Substitutions in an antibody Fv against a bacterial cold-shock protein

A glutamate projects from a short helix of the target, a bacterial cold-shock protein, and meets two arginines of the starting antibody Fv. Everything said here about binding, structures and outcomes alike, comes from computation rather than measurement.

Target: MITGTVKFFNADKGYGFITPESGGGDAFVHISAVERAGMSTLNKDQRVSYEMETDRRGKTSAVNLQAA

Starting design: VH: QVQLQQSGPRLVRPSQTLSLTCAISGDSIDNDDLSWSWIRQSPSRGLEWLGRTHSFSPSLNDYAVSVKSRITVNPDTSRNQFTLQLNSVTPEDTALYYCARGTPSQSKRRFAYWGQGTLVTVSS VL: QSALTQPASVSGSPGQSITISCTGTSSDVGKNDFVTWYQQHPDKAPKVLLYYVSKRASGVSSRFSGSKSGNTASLTISGLQAEDQADYHCSSFVPGVGIVFGGGTKLTVL

Predicted structure:
């Protein structure tokens, strides 16, 4: 599990980014991962934990979101 | 013009797997702005959403609790289609099955495009 | 499994207004504004009327309006017409659960 802070999230566009606490590049997060975790949206500066997963197209995204 | 064309068997025996296919024209299954669902309708339970797939990852697929242990929805990008697999069917699974296009956008969430429907009977 | 409760049937005369209720819980209809209404004529797929509680889909008459109070969403049809005779379904999206539908309401225009 990685811990990070939500940089922004747009529920109408269906995505956002999370800045990891450990540094490195921002993590892309799709609204489906947010809703699977039982949330409607993410808020700027919200602290979350997550894992990174690579899809069949080679794109990586945050999955298995939890409140941190 | 978006069209969803369904295909698959109309009669399935109890304990077998129900398999349906939804072919998409006028859109791409890899479109991140869209989602793709299976919905069924029966006189006793009305409309039931069964599950959906997204362009990203199978780990982001969602399934209704009532069928979660028996269902898989798979995209097929090479054929621009997606499938329903429902295992271990019983007569309770007899219904009119639809595929439908949705969207992950919360303010726009609705099923605006539907396939033609496939009446599937589960019977000996 | 949490079904949304709709009246089984409603009726009205041409020119009247009718309201169809869709009652859920604080975990679905009462939690957010992800409520959608569908009209379904016999032997046809459902057609979107309203989404996000009250937003009309493209081409839908302003005679159709929606609202929500507490755990109950409402569809109101004013100036009832013969072609409004159909089944009406509500749905709610519930994060972590998915999409849930009401039992449907048969509207008869007399």
């Amino acid at each position: 599990m990685i811990t990070g802070t939500v940089k922004f999230f747009n529920a109408d566009k269906g995505y956002g980014f999370i800045t990891p606490e450990s540094g490195g590049g921002d993590a892309f997060v799709h609204i489906s991962a947010v809703e699977r975790a039982g949330m409607s949206t993410l808020n700027k500066d919200q602290r979350v934990s997550y894992e990174m997963e690579t899809d069949r197209r080679g794109k990586t995204s945050a999955v298995n979101l939890q409140a941190a | 013009q978006v069209q969803l064309q369904q295909s698959g068997p109309r009669l399935v025996r109890p304990s077998q797997t129900l398999s349906l296919t939804c072919a998409i024209s006028g859109d791409s299954i890899d479109n991140d702005d869209l989602s793709w669902s299976w919905i069924r309708q029966s006189p006793s339970r009305g409309l039931e959403w069964l599950g959906r797939t997204h362009s990203f990852s199978p780990s982001l697929n969602d399934y209704a609790v009532s069928v979660k242990s028996r269902i898989t929805v798979n995209p097929d990008t090479s054929r621009n289609q997606f499938t329903l697999q429902l295992n271990s069917v019983t007569p309770e699974d007899t219904a009119l099955y639809y595929c439908a296009r949705g969207t992950p956008s919360q303010s726009k969430r609705r099923f605006a495009y539907w396939g033609q429907g496939t009446l599937v009977t589960v019977s000996s | 499994q949490s079904a949304l409760t709709q009246p089984a049937s409603v009726s009205g005369s041409p020119g009247q207004s009718i309201t169809i209720s869709c009652t859920g819980t604080s975990s679905d209809v009462g939690k957010n504004d992800f409520v959608t209404w569908y009209q379904q004529h016999p032997d046809k797929a459902p057609k979107v009327l309203l989404y996000y509680v009250s937003k009309r889909a493209s081409g839908v008459s302003s005679r159709f309006s929606g609202s929500k109070s507490g755990n109950t969403a409402s569809l109101t049809i004013s100036g009832l017409q013969a072609e409004d005779q159909a089944d009406y379904h509500c749905s709610s999206f519930v994060p972590g659960v998915g999409i849930v539908f009401g039992g449907g309401t048969k509207l008869t225009v007399l």

That glutamate is E35. Binder residues carry HC (heavy chain) or LC (light chain), and all others belong to the target. Numbering is sequential along each chain. Each round alters the incumbent, the best design so far, which is replaced only when a variant beats it.

1. Problem: HC S107, in CDR-H3, hydrogen-bonds to target D12 through both backbone and side chain. In what direction, if any, would HC S107H move predicted binding? Solution: It stays about where it is. Histidine hydrogen-bonds to D12 and rests against it, which may offset the lost backbone bond.

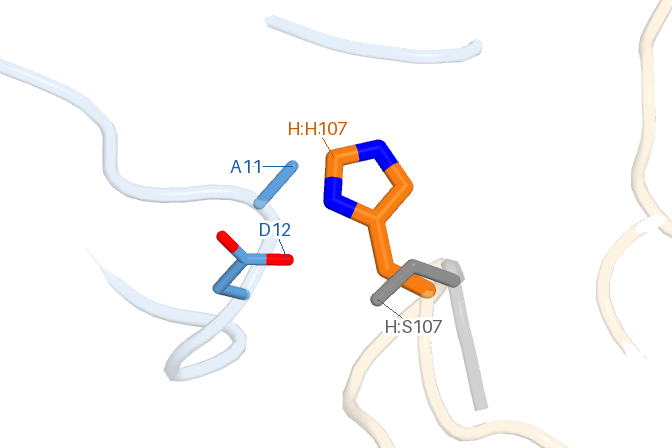
HC S107H beside target A11 and D12, with the old side chain gray, the new one orange and target residues blue. Here and below, any dashes link polar atoms that lie close in one sampled model; some don't hold up in repeat predictions, and the text doesn't count them.

2. Problem: Does HC S107P, replacing the same partner of D12, leave predicted affinity intact? Solution: No, it drops. The variant cannot be placed reliably on the target. Proline has neither a backbone NH nor a polar side chain, so it probably forfeits both bonds to D12.

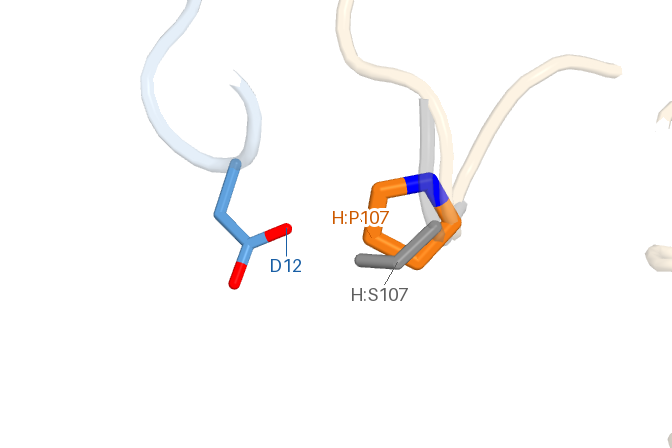
HC S107P beside target D12.

3. Problem: In CDR-H2, the backbone of HC S55 hydrogen-bonds to target R56. Does HC S55R lose or gain affinity relative to the incumbent? Solution: It is predicted to lose a great deal. Its binding geometry is uncertain, but a long cation plausibly suits neither the space nor the charge near R56, R57 and K59.

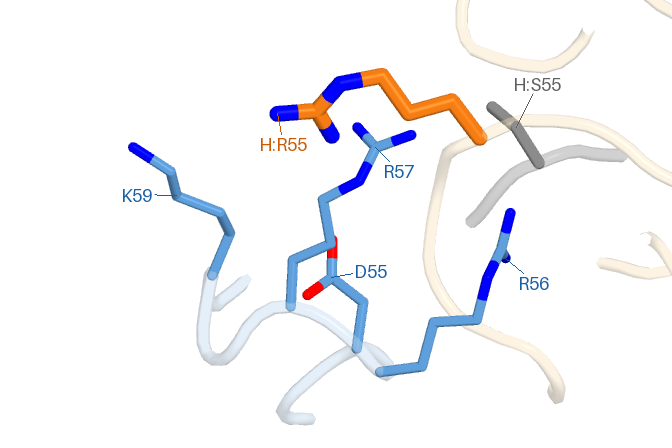
HC S55R with target D55, R56, R57 and K59.

4. Problem: HC F56, in CDR-H2, lies against target H30. Would HC F56K bind less well than the incumbent? Solution: Yes, far less well in the prediction, and no dependable complex emerges. A flexible, charged lysine is probably a poor replacement for a flat ring against histidine.

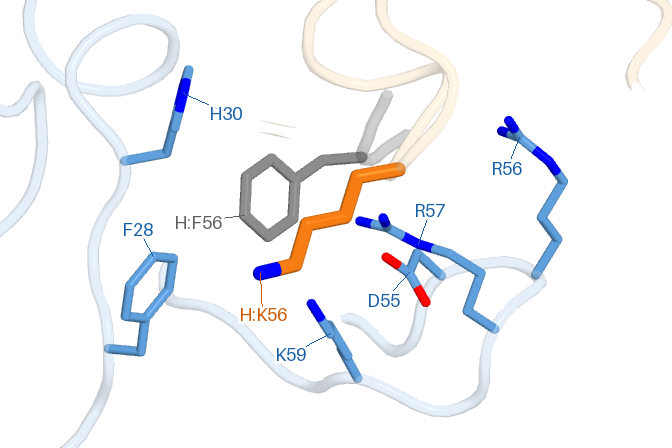
HC F56K laid onto the incumbent's pose, near target F28, H30, R57 and K59.

5. Problem: HC S57, in CDR-H2, hydrogen-bonds to target E53. What is the expected affinity change for HC S57E? Solution: A large decrease. The new contacts are unresolved, though repulsion from the acidic E53 and D55 is a likely cause.

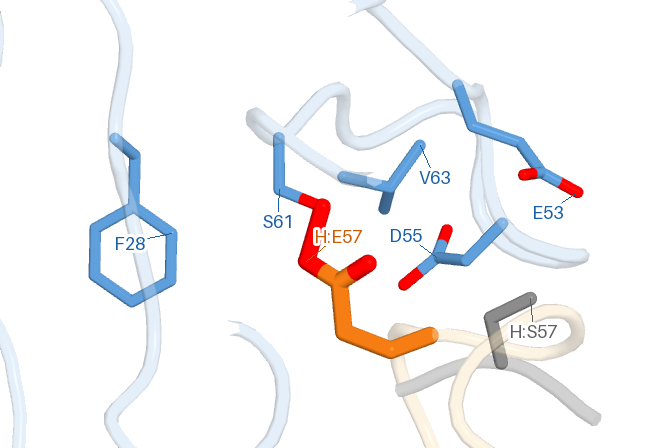
HC S57E with target F28, E53, D55, S61 and V63.

6. Problem: HC Q106, in CDR-H3, touches target A11 and I31 and hydrogen-bonds to E35 and the S40 backbone. Which way, if any, would HC Q106Y move computed binding? Solution: Downward. No trustworthy pose results; a rigid phenol presumably cannot reproduce the two bonds of glutamine's slender amide.

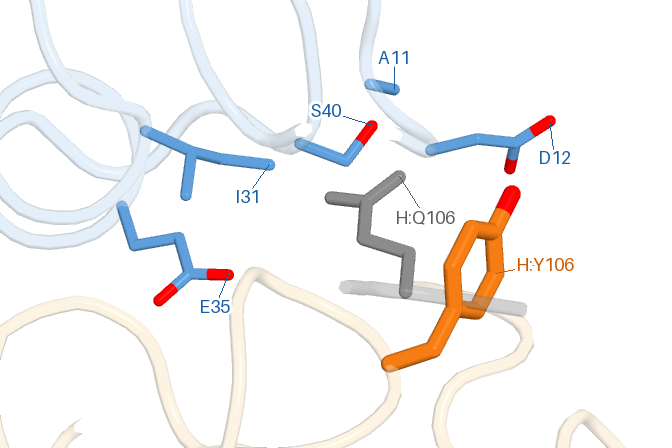
HC Q106Y with target A11, D12, I31, E35 and S40.

7. Problem: HC S59, in CDR-H2, hydrogen-bonds to target E53 and, through its backbone, to R36. Does HC S59R leave affinity intact? Solution: Yes, predicted affinity is about the same. Arginine keeps the backbone bond and forms salt bridges with E51 and E53. The cost of ordering and desolvating it may cancel that benefit.

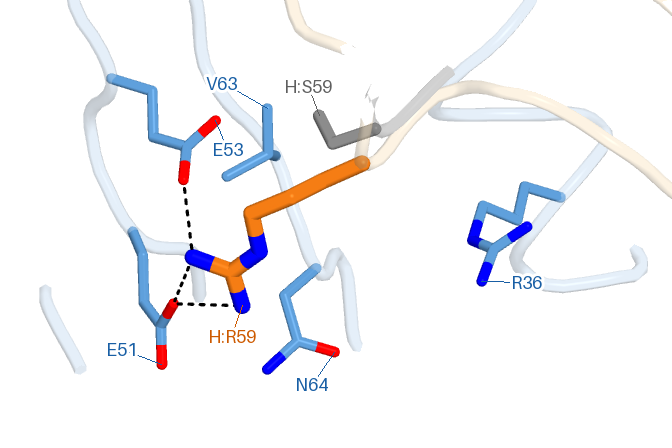
HC S59R with target R36, E51 and E53.

8. Problem: HC Q106F replaces the amide that links target E35 and S40. Does the variant lose or gain affinity? Solution: It loses heavily in the model, with no clear placement. Phenylalanine can make neither hydrogen bond, and together with tyrosine it suggests that this spot disfavors aromatic bulk.

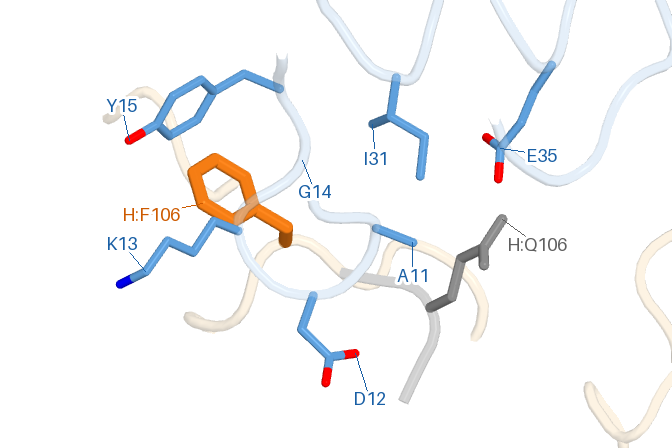
HC Q106F laid onto the incumbent's pose, near target A11, D12, I31 and E35.

9. Problem: HC L60, in CDR-H2, covers S32 and A33 of the target helix. Would HC L60D bind less well? Solution: Yes, predicted binding is far weaker. The pose is uncertain, but aspartate likely removes nonpolar cover and puts a charge where it is poorly solvated.

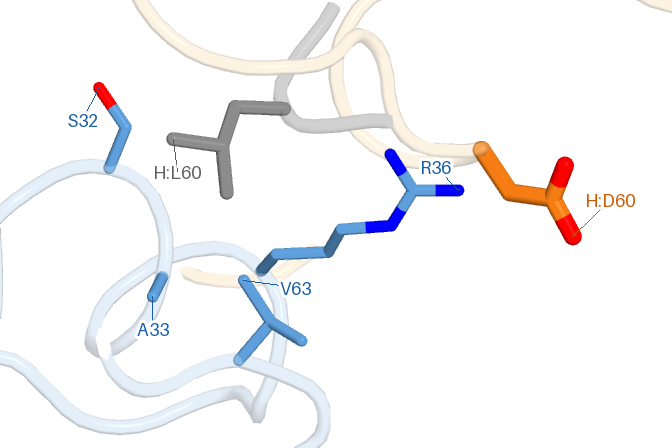
HC L60D laid onto the incumbent's pose, near target S32, A33, R36 and V63.

10. Problem: HC P58, in CDR-H2, has no consistent contact with the target. What is the expected affinity change for HC P58N? Solution: None to speak of. Asparagine only grazes R56. HC D32 gains a backbone hydrogen bond to H30 and HC F56 meets R57, while HC D30 loses its salt bridge to R56, so the shifts may balance.

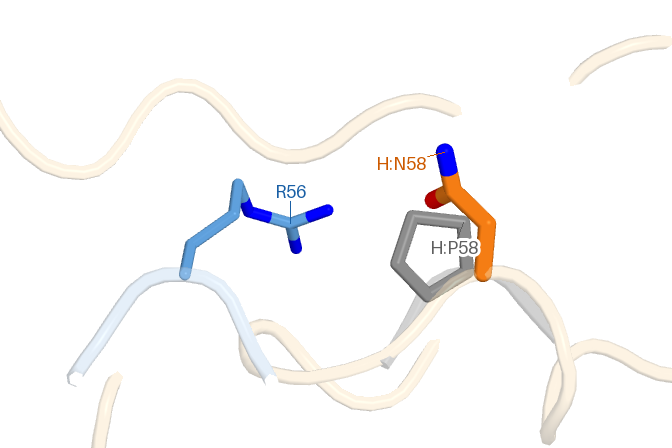
HC P58N beside target R56.

11. Problem: HC H54, in CDR-H2, touches and hydrogen-bonds to target S32. In what direction, if any, would HC H54Q move predicted binding? Solution: Upward, and the variant becomes the incumbent. Glutamine keeps both S32 contacts and also reaches H30, while HC D32 gains a backbone bond to H30. A flexible amide may fit here more easily than a ring.

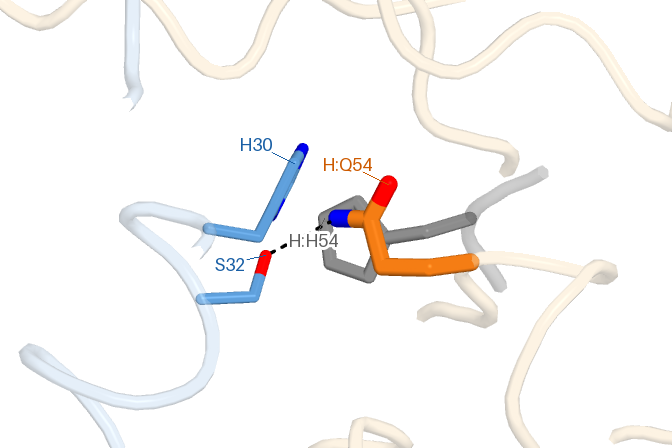
HC H54Q with target H30 and S32.

12. Problem: LC N32, in CDR-L1, makes no lasting target contact. Does LC N32Y leave predicted affinity unchanged? Solution: No, it increases, and the substitution is carried forward. Tyrosine reaches S40, probably extending the interface across a gap. Elsewhere, framework HC T77 meets R56 and HC D32 loses its bond to H30.

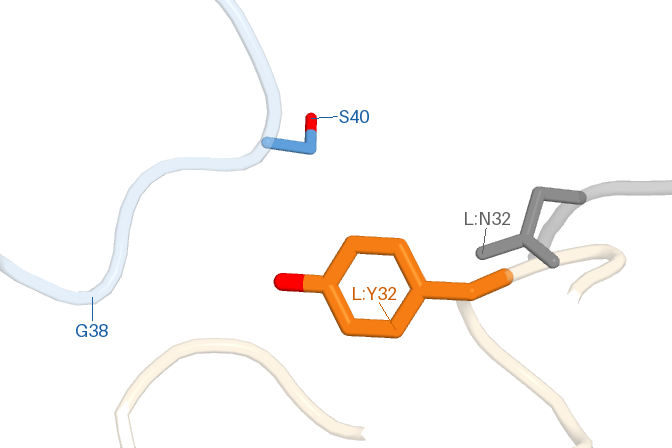
LC N32Y with target G38 and S40.

13. Problem: LC P95, in CDR-L3, nestles against target E35, G38, M39 and S40. Does LC P95A lose or gain affinity relative to the incumbent? Solution: It loses predicted affinity. Alanine touches only G38, suggesting that proline's ring supplies useful surface and perhaps holds the loop in shape.

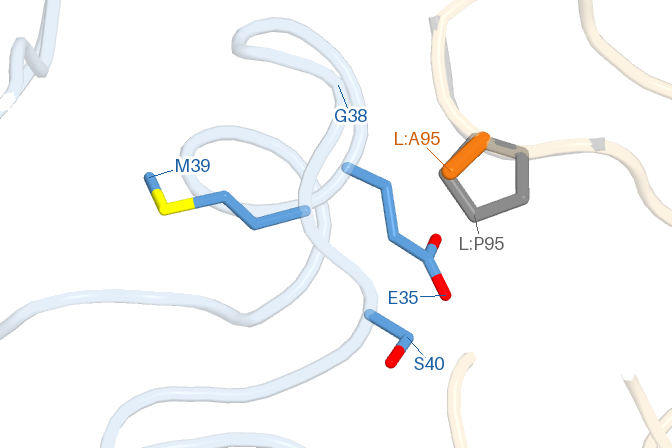
LC P95A with target E35, G38, M39 and S40.

14. Problem: LC F93, in CDR-L3, rests against target E35. Would LC F93R bind less well than the incumbent? Solution: Yes, less well as modelled. Arginine forms a salt bridge with E35, but HC Q106 and LC P95 lose their E35 contacts, and HC N61 loses its backbone bond to R36. These losses apparently outweigh both the bridge and a new backbone bond between HC Q106 and A11.

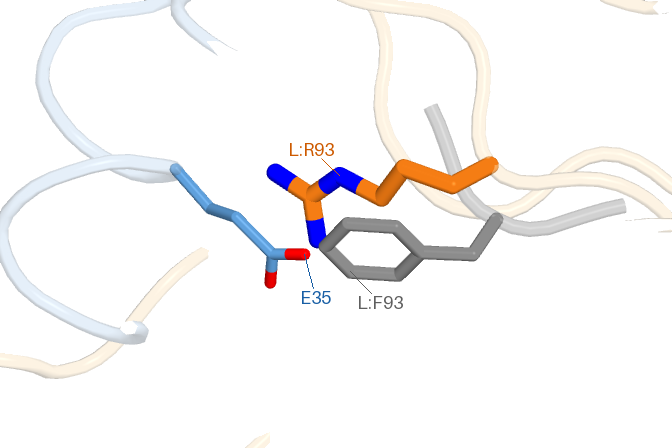
LC F93R beside target E35.

15. Problem: HC S57N replaces the hydroxyl that bonds to target E53 with an amide. What is the expected affinity change? Solution: A decrease. Asparagine gives up E53 to lie against D55, and contacts shift at HC D30, HC S55 and HC L60. Since a neutral replacement also falls short, serine's small size and hydrogen bond probably matter.

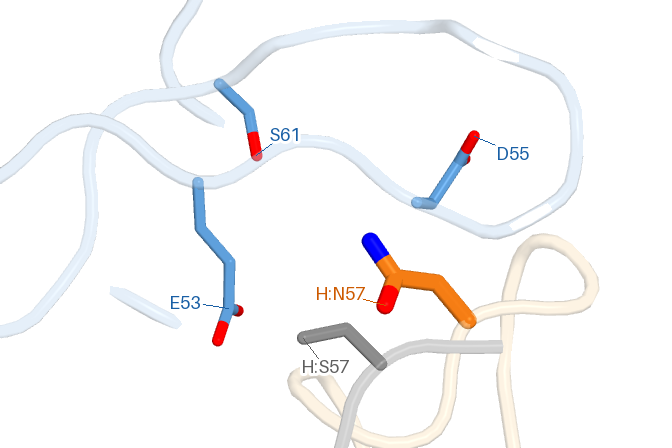
HC S57N with target E53, D55 and S61.

16. Problem: HC P104, in CDR-H3, touches target H30. Which way, if any, would HC P104F move predicted binding? Solution: Sharply upward, making this variant the incumbent. Phenylalanine spans H30, I31 and S32, and that broader packing likely drives the gain. Backbone bonds form from HC D32 to H30 and HC S55 to R57, although HC Q54 loses its S32 bond and LC P95 its E35 contact.

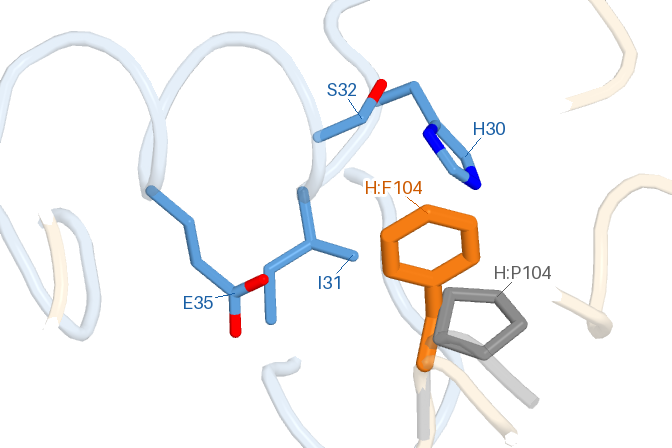
HC P104F with target H30, I31, S32 and E35.

17. Problem: HC R109, in CDR-H3, forms a salt bridge with target E35. Does HC R109S leave predicted affinity intact? Solution: No, it drops steeply. Serine makes no stable target contact, and HC Q106 loses its hold on I31, E35 and S40. The arginine seems both to pair with E35 and to organize its own loop.

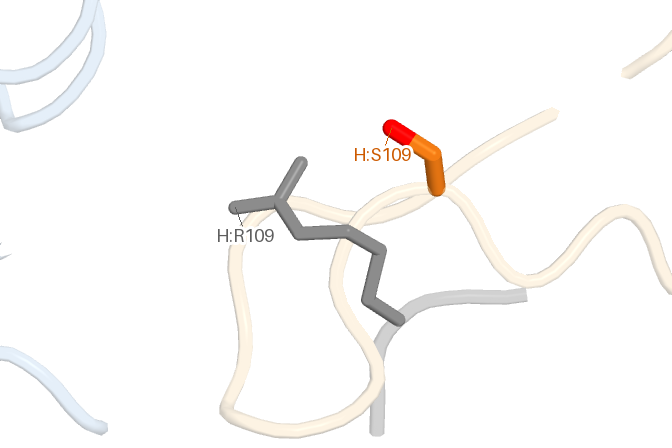
HC R109S, with the incumbent laid onto the variant's pose.

18. Problem: With HC F104 now present, LC F93 still rests against target E35. Does LC F93R lose or gain affinity in this round? Solution: It again loses predicted affinity. The new arginine pairs with E35 while HC R52 loses that pairing, which suggests competition for one carboxylate. Contacts from HC S55 to R57 and HC F56 to F28 also disappear.

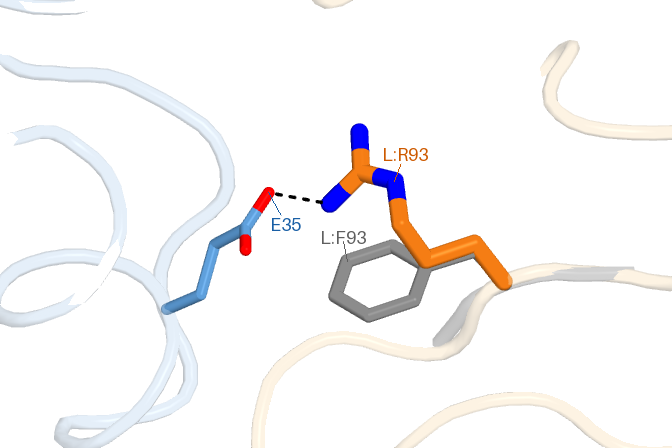
LC F93R with target E35.

The best design is the incumbent from round 16. It carries HC H54Q/P104F and LC N32Y and is predicted to bind far better than the start, with a confidently modelled interface.

Final design: VH: QVQLQQSGPRLVRPSQTLSLTCAISGDSIDNDDLSWSWIRQSPSRGLEWLGRTQSFSPSLNDYAVSVKSRITVNPDTSRNQFTLQLNSVTPEDTALYYCARGTFSQSKRRFAYWGQGTLVTVSS VL: QSALTQPASVSGSPGQSITISCTGTSSDVGKYDFVTWYQQHPDKAPKVLLYYVSKRASGVSSRFSGSKSGNTASLTISGLQAEDQADYHCSSFVPGVGIVFGGGTKLTVL

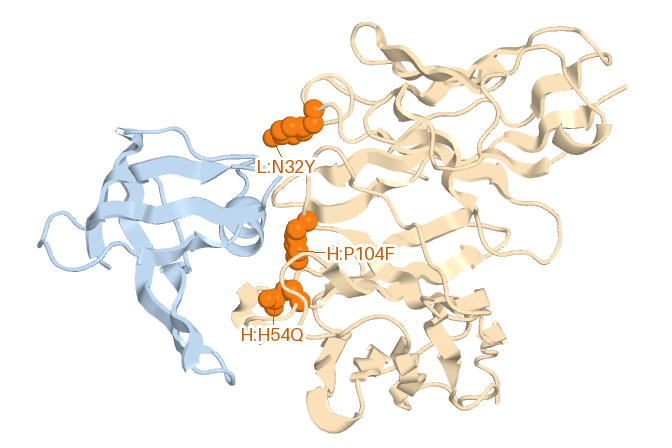
The final complex, with the target pale blue, the binder pale orange and the side chains that differ from the start as orange spheres.

Around target E35, the predictions favor an undisturbed network: arginines at HC 52 and HC 109, glutamine at HC 106 and phenylalanine at LC 93. They favor broad packing beside it, with aromatic rings at HC 104 and HC 56 against H30, leucine at HC 60 against the helix, and LC P95 and LC Y32 against the loop bearing S40. Glutamine is preferred to histidine at HC 54, although its S32 bond does not persist. Small serines suit HC 55 and HC 57, while HC 107 appears to need a hydrogen-bond donor for D12. HC 58 and HC 59 each tolerate the one alternative tried.

The predictions argue against new charges at HC 55, HC 56, HC 57 or HC 60, aromatics at HC 106, proline at HC 107, and trimming HC R109 or LC P95. They also give no reward to the new salt bridges from HC 59 or LC 93, whereas every substitution carried forward adds packing with an uncharged side chain.